# Shaping a nanobody interface with GlpE

The target was GlpE, a thiosulfate sulfurtransferase from Gammaproteobacteria.

Target sequence: MKKFSTVTVTGMPELLAADDALLLDCRLLRDYREGHIENAMHAHDDLVESLIKKADKATPLVIYCYHGHSSEHLAELFGNFGFQNVYSVEGGYARWLESRPPA

Starting nanobody: QVQLVESGGGSVQAGGSLRLSCAASGYPGGILSMAWFRQAPGKGDERVAVILRSGGITNYADSVKGRFTISQDNAKNTVYLQMNSLKPEDTALYYCASVQISGGGDFSENWGQGTQVTVSS

This is the structural model for those sequences.
Amino acid sequence: MKKFSTVTVTGMPELLAADDALLLDCRLLRDYREGHIENAMHAHDDLVESLIKKADKATPLVIYCYHGHSSEHLAELFGNFGFQNVYSVEGGYARWLESRPPA
Amino acid sequence: QVQLVESGGGSVQAGGSLRLSCAASGYPGGILSMAWFRQAPGKGDERVAVILRSGGITNYADSVKGRFTISQDNAKNTVYLQMNSLKPEDTALYYCASVQISGGGDFSENWGQGTQVTVSS
């Protein structure tokens, strides 16, 4: 009983266009500080707890990790607490880096 | 690695009660959430109850609301499922799961082996 969907890197902008959508980075804080997807919040324990306690369950959550595996565990956690629009990014930060234009 | 051991299952008549326990060991300090699942014959897994370890926020499947209560004893690293007003359709293998932040900062899951609950008419 999967409680989340997956999304590709190319599908992310449409989901994130919603005013209340949140982008969550569940990599290590050190790696998040060295570079992250624009507007991503670091999914540390306090943020996760606050969202579960206080956020509207219809809030779209888009979650990425390094390669798209550990973000599925966090996505399922949110789904178990009743979030209705939870997405894990296929391929994670690694895939996002590959897809962006060269600087 | 977190290790989970369930106990408290057994056979009971409809209308009866049971209390399940799930004890966590290994490195349980990183556990964010614990949950009870069940698998009945011919059905997929159902999440029955979940508790956020910090703050104690819970969520229940509609099928058990008002009858089952999840609780925790953080000093013993244990969660409980109090099951009241049991029905034959509650017959299942009940198992617990944990979600934690593992080494390296990634989220991971662990699962117990399960304890059988059988409710007879």
């Amino acid at each position: 009983m999967k409680k989340f969907s997956t999304v590709t890197v190319t599908g992310m902008p449409e989901l994130l266009a919603a005013d209340d959508a949140l982008l969550l980075d569940c990599r290590l804080l050190r790696d998040y500080r060295e570079g992250h997807i624009e507007n991503a919040m670091h999914a540390h324990d306090d943020l996760v707890e606050s969202l579960i306690k206080k956020a509207d369950k219809a809030t779209p959550l888009v979650i990425y990790c390094y390669h798209g595996h550990s973000s599925e565990h966090l996505a399922e956690l949110f789904g178990n607490f009743g979030f209705q629009n939870v997405y894990s990014v296929e391929g994670g930060y690694a895939r996002w880096l590959e897809s962006r234009p060269p600087a | 690695q977190v290790q989970l051991v369930e106990s408290g299952g057994g056979s009971v008549q409809a209308g009866g009660s049971l209390r399940l326990s799930c004890a966590a060991s290994g490195y349980p300090g990183g556990i964010l959430s614990m949950a009870w699942f069940r698998q009945a014959p011919g059905k997929g897994d159902e999440r029955v109850a979940v508790i956020l370890r910090s703050g104690g926020i819970t969520n229940y499947a509609d099928s058990v609301k008002g009858r089952f209560t999840i609780s925790q004893d953080n000093a013993k690293n244990t969660v409980y499922l109090q099951m009241n007003s049991l029905k034959p359709e509650d017959t299942a293998l009940y198992y617990c799961a944990s979600v934690q932040i593992s080494g390296g900062g990634d989220f991971s899951e662990n699962w117990g082996q399960g304890t059988q609950v059988t409710v007879s008419s």

The site was largely helical. Its hydrophobic residues, including Ile52, Leu74, Leu77 and Phe81, lay alongside polar ones such as Asp45, Glu49, Ser70 and His73, and a loop supplied Cys26, Arg27 and Leu28. Numbering runs sequentially along each chain and follows no antibody scheme.

All structures and binding changes were computed, not measured. Each trial mutated the parent, meaning the best nanobody so far.

## Trial 1: Position 107

With phenylalanine 107 to tryptophan in CDR3, predicted binding came out far stronger than for the parent. Both rings touched target Cys26 and Leu74, but tryptophan also reached Asp45 and Val48 and hydrogen-bonded to the Ala43 backbone. Its larger surface and ring NH probably explained the gain. The mutation was kept.

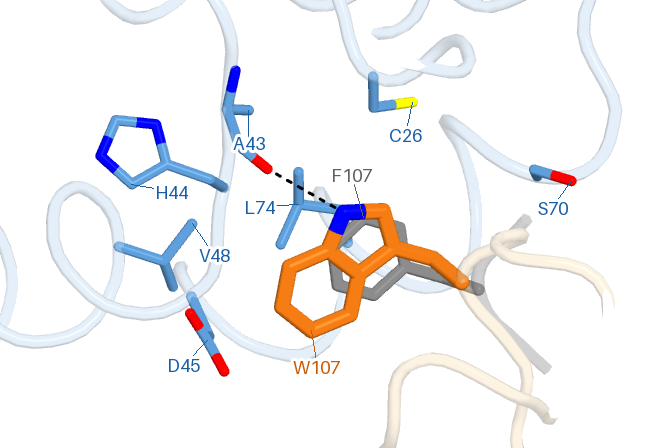
Phenylalanine 107 (gray) to tryptophan (orange), with target residues in blue, including Cys26, Ala43, Asp45, Val48 and Leu74. Only one of the repeated predictions is pictured each time, with dashes for its possible hydrogen bonds; only those that persist from model to model count as bonds in the text.

## Trial 2: Position 101

Were isoleucine 101 to leucine adopted in CDR3, the target was expected to be held about as tightly. Either isomer rested against target Asp45, offering nothing to its charge. The parent stayed.

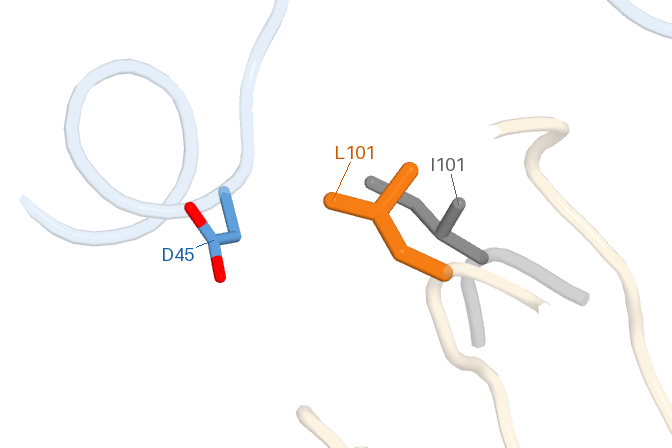
Isoleucine 101 to leucine, beside target Asp45.

## Trial 3: Positions 57 and 109

Consider isoleucine 57 to valine in CDR2 and glutamate 109 to threonine in CDR3, which together improved predicted binding. Valine preserved the contacts with target Lys53 and Phe81. Threonine still hydrogen-bonded to target His73 but removed a negative charge near Glu76. Reduced repulsion was a plausible cause, although neither mutation was tested alone. Both were carried forward.

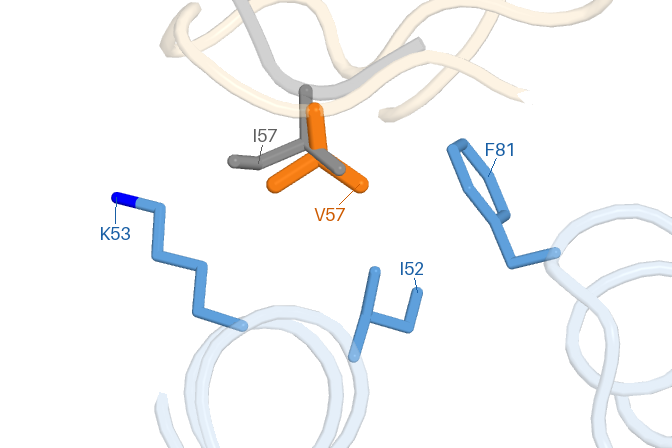
Isoleucine 57 to valine, with target Ile52, Lys53 and Phe81.

## Trial 4: Positions 55 and 59

With glycine 55 to arginine and asparagine 59 to isoleucine, both in CDR2, computed binding came out far weaker. Glycine had only grazed target Lys53, whereas arginine formed salt bridges with Asp46 and Glu49. Isoleucine, like asparagine, touched target Phe81. However, binder Leu32 and Leu52 lost contact with target Val48 and Lys53, respectively. Disturbed packing or the loss of glycine's flexibility may have outweighed the salt bridges. Neither mutation was kept.

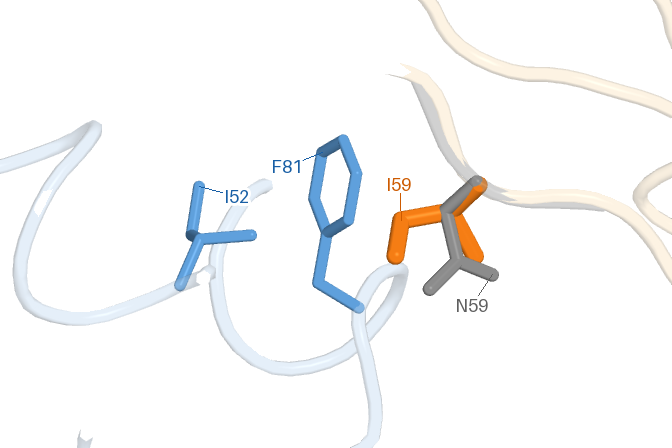
Asparagine 59 to isoleucine near target Ile52 and Phe81, with the parent overlaid on the new pose.

## Trial 5: Positions 108 and 109

Were serine 108 to histidine and threonine 109 to glutamine adopted in CDR3, the target was predicted to be held more weakly. Serine had scarcely reached target His73, and histidine found no lasting partner. Glutamine gave up threonine's hydrogen bond to His73, while binder Trp107 lost its backbone bond to target Ser70. These losses probably mattered, and the pair was discarded.

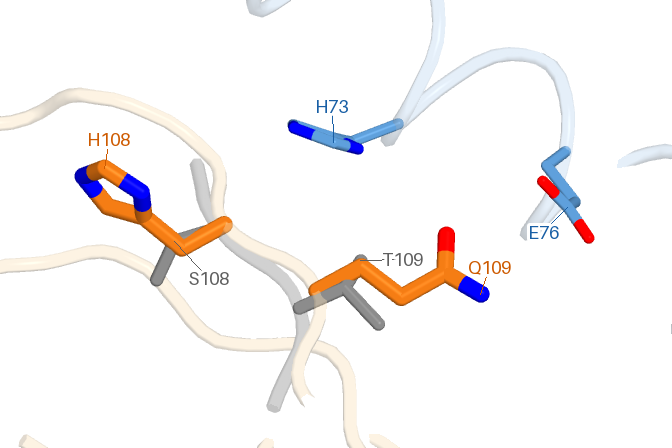
Serine 108 to histidine and threonine 109 to glutamine, with target His73 and Glu76.

## Trial 6: Positions 99 and 107

Consider valine 99 to isoleucine and tryptophan 107 to tyrosine, a CDR3 pair that improved modelled binding. Isoleucine, larger by a carbon, retained target Leu77 and reached Glu76. Tyrosine gave up target Val48 but lay against Ser70 and His73, keeping Cys26, Leu74 and the backbone hydrogen bond to Ser70. Binder Asn59 also gained a hydrogen bond to the target's Phe81 backbone. The pair seemed to fit this helical surface better, and both entered the parent.

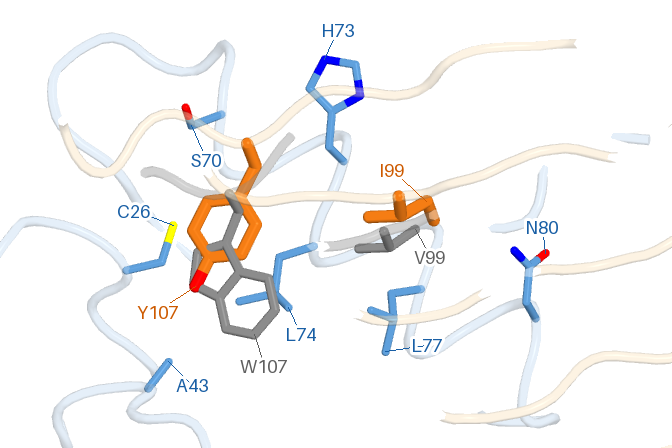
Valine 99 to isoleucine and tryptophan 107 to tyrosine, with target Cys26, Ser70, His73, Leu74 and Leu77.

## Trial 7: Positions 59 and 107

With asparagine 59 to tryptophan and tyrosine 107 to tryptophan, predicted binding came out weaker. Position 107 kept its partners. Binder Trp59 still touched target Phe81 but lost the hydrogen bond to its backbone, and the binder's framework Arg47 came near the similarly charged target Lys3. The cost could not be assigned to either mutation, and both were dropped.

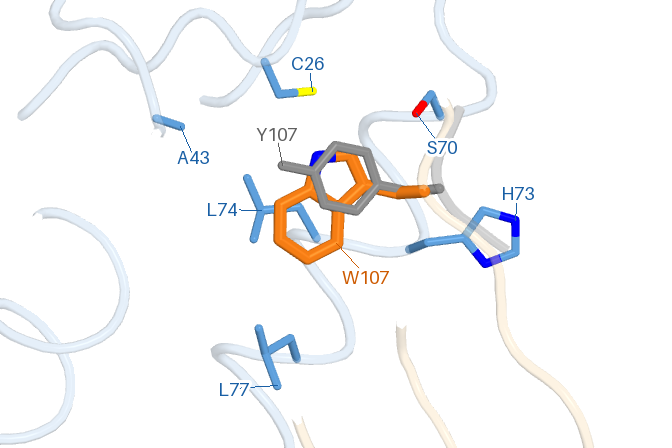
Tyrosine 107 to tryptophan, with target Cys26, Ser70, His73 and Leu74.

## Trial 8: Position 99

Were isoleucine 99 to leucine adopted, the target was expected to be held far more weakly. Leucine kept target Leu77 but traded Glu76 for His73. Binder Leu32 lost touch with Leu77, and binder Thr109 lost its backbone hydrogen bond to His73. Branching at the beta carbon, shared by valine and isoleucine, may have suited this space better. Isoleucine stayed.

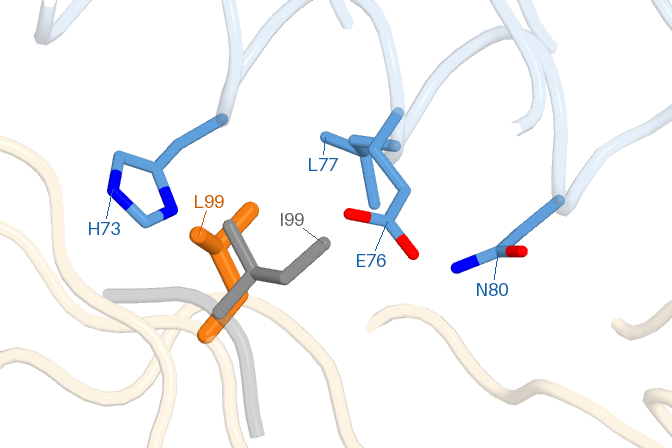
Isoleucine 99 to leucine, among target His73, Glu76, Leu77 and Asn80.

## Trial 9: Position 59

Consider asparagine 59 to phenylalanine, which left predicted binding about the same. The ring lost the hydrogen bond to the target's Phe81 backbone, but kept contact with that residue and extended to Gly82. Added packing may have offset the missing bond. The parent was retained.

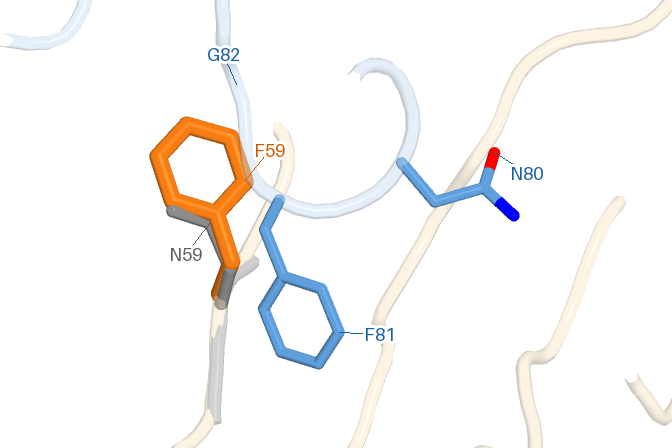
Asparagine 59 to phenylalanine, with target Asn80, Phe81 and Gly82.

## Trial 10: Position 28

With proline 28 to threonine in CDR1, computed binding came out about equal to the parent's. Neither residue engaged the target consistently, which probably explained the indifference. Proline stayed.

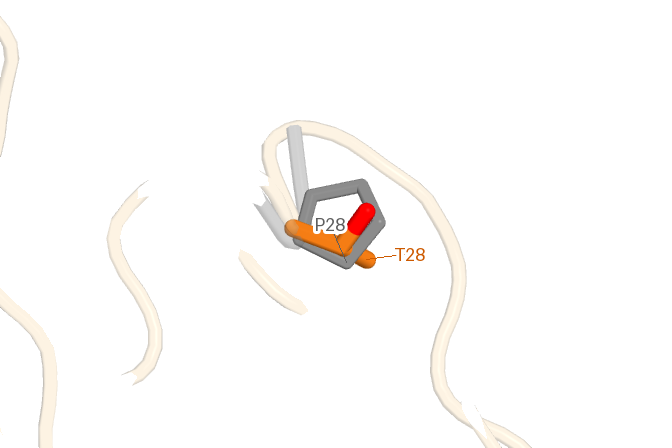
Proline 28 to threonine, with no target residue close enough to draw.

## Trial 11: Position 109

Were threonine 109 to glutamine adopted alone, the target was predicted to be held more weakly. Threonine had hydrogen-bonded to target His73 through both side chain and backbone, whereas glutamine merely leaned against it. As trial 5 had suggested, the longer amide seemed poorly placed to replace the hydroxyl. The mutation was rejected.

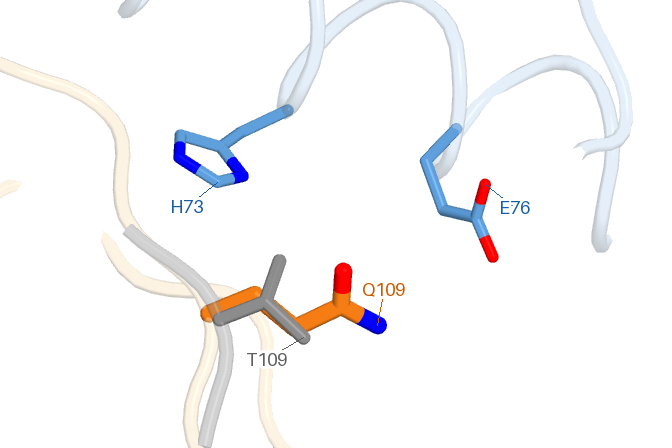
Threonine 109 to glutamine, beside target His73 and Glu76.

## Trial 12: Positions 54 and 107

Consider serine 54 to arginine in CDR2 and tyrosine 107 to valine, which together left modelled binding roughly unchanged. Arginine replaced a hydrogen bond to target Glu49 with salt bridges to Asp46 and Glu49. Valine retained target Ser70 and His73 but lost Cys26 and Leu74. A gain at the acidic patch may have balanced poorer packing, though the effects were not separated. Neither was kept.

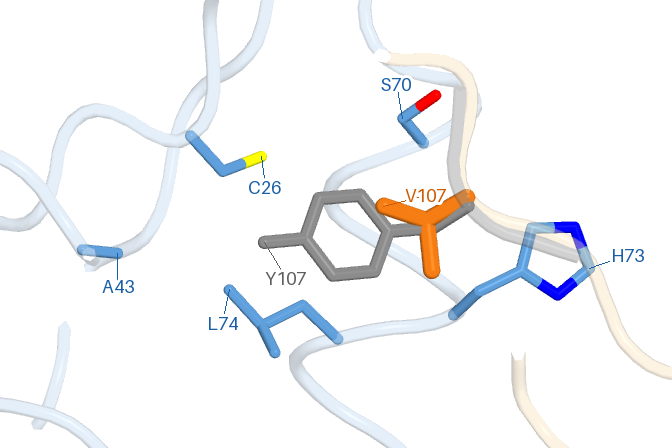
Tyrosine 107 to valine, with target Cys26, Ser70, His73 and Leu74.

## Trial 13: Position 107

With tyrosine 107 to threonine, predicted binding came out far weaker. The backbone hydrogen bond to target Ser70 survived, as did contacts with His73 and Leu74, but packing against Cys26 and Ser70 disappeared. A small polar side chain apparently could not fill the ring's space. Tyrosine stayed.

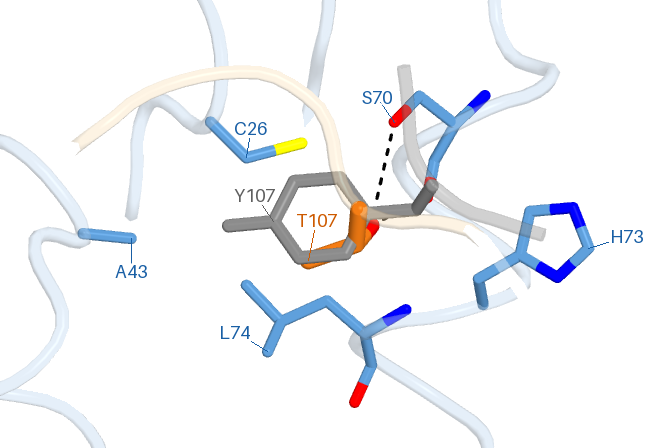
Tyrosine 107 to threonine, with target Cys26, Ser70, His73 and Leu74.

## Trial 14: Positions 107 and 108

Were tyrosine 107 to leucine and serine 108 to isoleucine adopted, the target was expected to be held far more weakly. Of tyrosine's partners, leucine kept only target His73, and isoleucine made no stable contact. The nanobody shifted: its Arg53 gained a salt bridge to target Asp46, while its Arg47 lost a hydrogen bond to the target's Asn80 backbone. Removing the ring may have unseated CDR3. The pair was discarded.

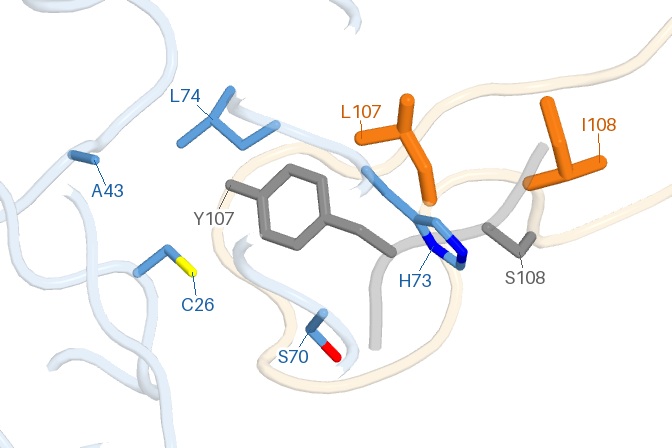
Tyrosine 107 to leucine and serine 108 to isoleucine, with target Cys26, Ser70, His73 and Leu74.

## Trial 15: Position 50

Consider valine 50 to isoleucine in CDR2, which worsened predicted binding. Both residues touched target Asn80 and Phe81, so local contacts did not explain the result. Extra bulk may have displaced other residues, since binder Leu32 lost target Leu77 and binder Ile99 lost target Glu76. Valine stayed.

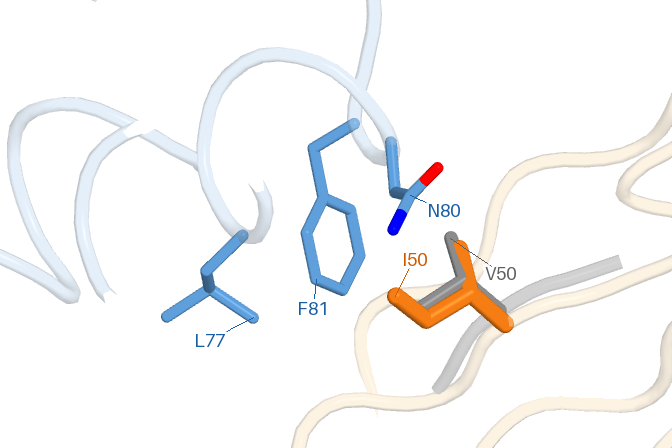
Valine 50 to isoleucine, with target Leu77, Asn80 and Phe81.

## Trial 16: Positions 101 and 105

With isoleucine 101 to lysine and glycine 105 to alanine in CDR3, computed binding came out stronger. Isoleucine had no regular partner in this parent, whereas lysine formed a salt bridge with target Asp45. Where glycine had only skimmed the surface, alanine nestled against target Arg27 and Leu28, and its backbone hydrogen-bonded to Ser70. Either mutation could have contributed, and both were kept.

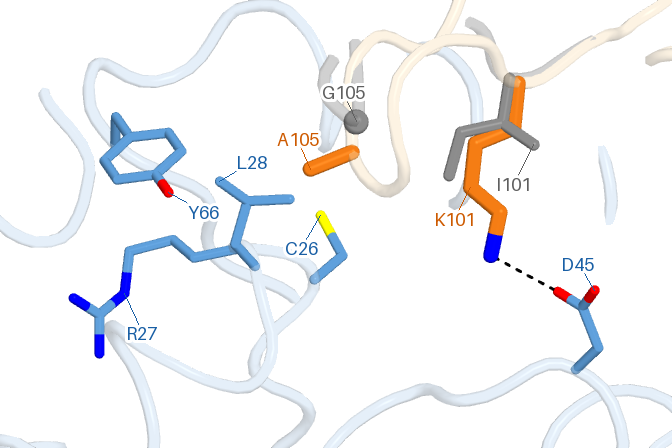
Isoleucine 101 to lysine and glycine 105 to alanine, with target Cys26, Arg27, Leu28, Asp45 and Tyr66.

## What the predictions favored

The best design came from trial 16: QVQLVESGGGSVQAGGSLRLSCAASGYPGGILSMAWFRQAPGKGDERVAVILRSGGVTNYADSVKGRFTISQDNAKNTVYLQMNSLKPEDTALYYCASIQKSGGADYSTNWGQGTQVTVSS

It differed from the start at Val57, Ile99, Lys101, Ala105, Tyr107 and Thr109. Its predicted binding was far stronger, and its interface was modelled with confidence.

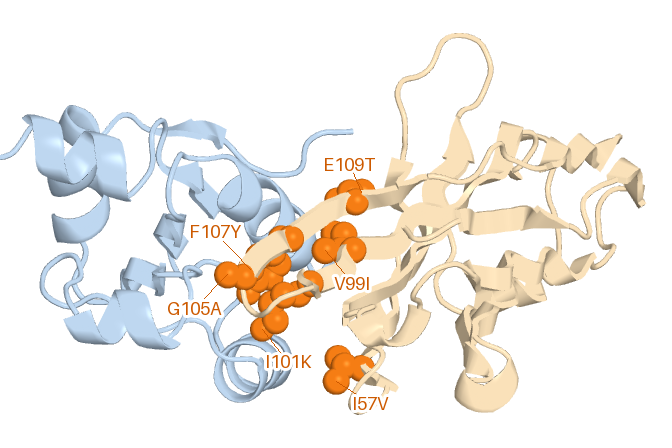
The final complex, with the target pale blue, the binder pale orange and side chains differing from the start as orange spheres.

In the binder's CDR3, the predictions favored tyrosine or tryptophan at 107 against target Cys26 and Leu74, beta-branched isoleucine at 99 against Leu77, and threonine at 109 to hydrogen-bond with His73. Lysine at 101 and alanine at 105 were favored as a pair, facing target Asp45 and the Arg27–Leu28 loop.

In CDR2, the binder's Val50, Leu52, Val57 and Asn59 covered the hydrophobic patch around target Ile52 and Phe81. Binder Ser54 and framework Arg47 added hydrogen bonds to target Glu49 and Asn80, respectively.

The predictions disfavored threonine at 107, glutamine at 109, and even the conservative choices of leucine at 99 and isoleucine at 50. New salt bridges from CDR2 brought no net predicted gain when packing was lost elsewhere.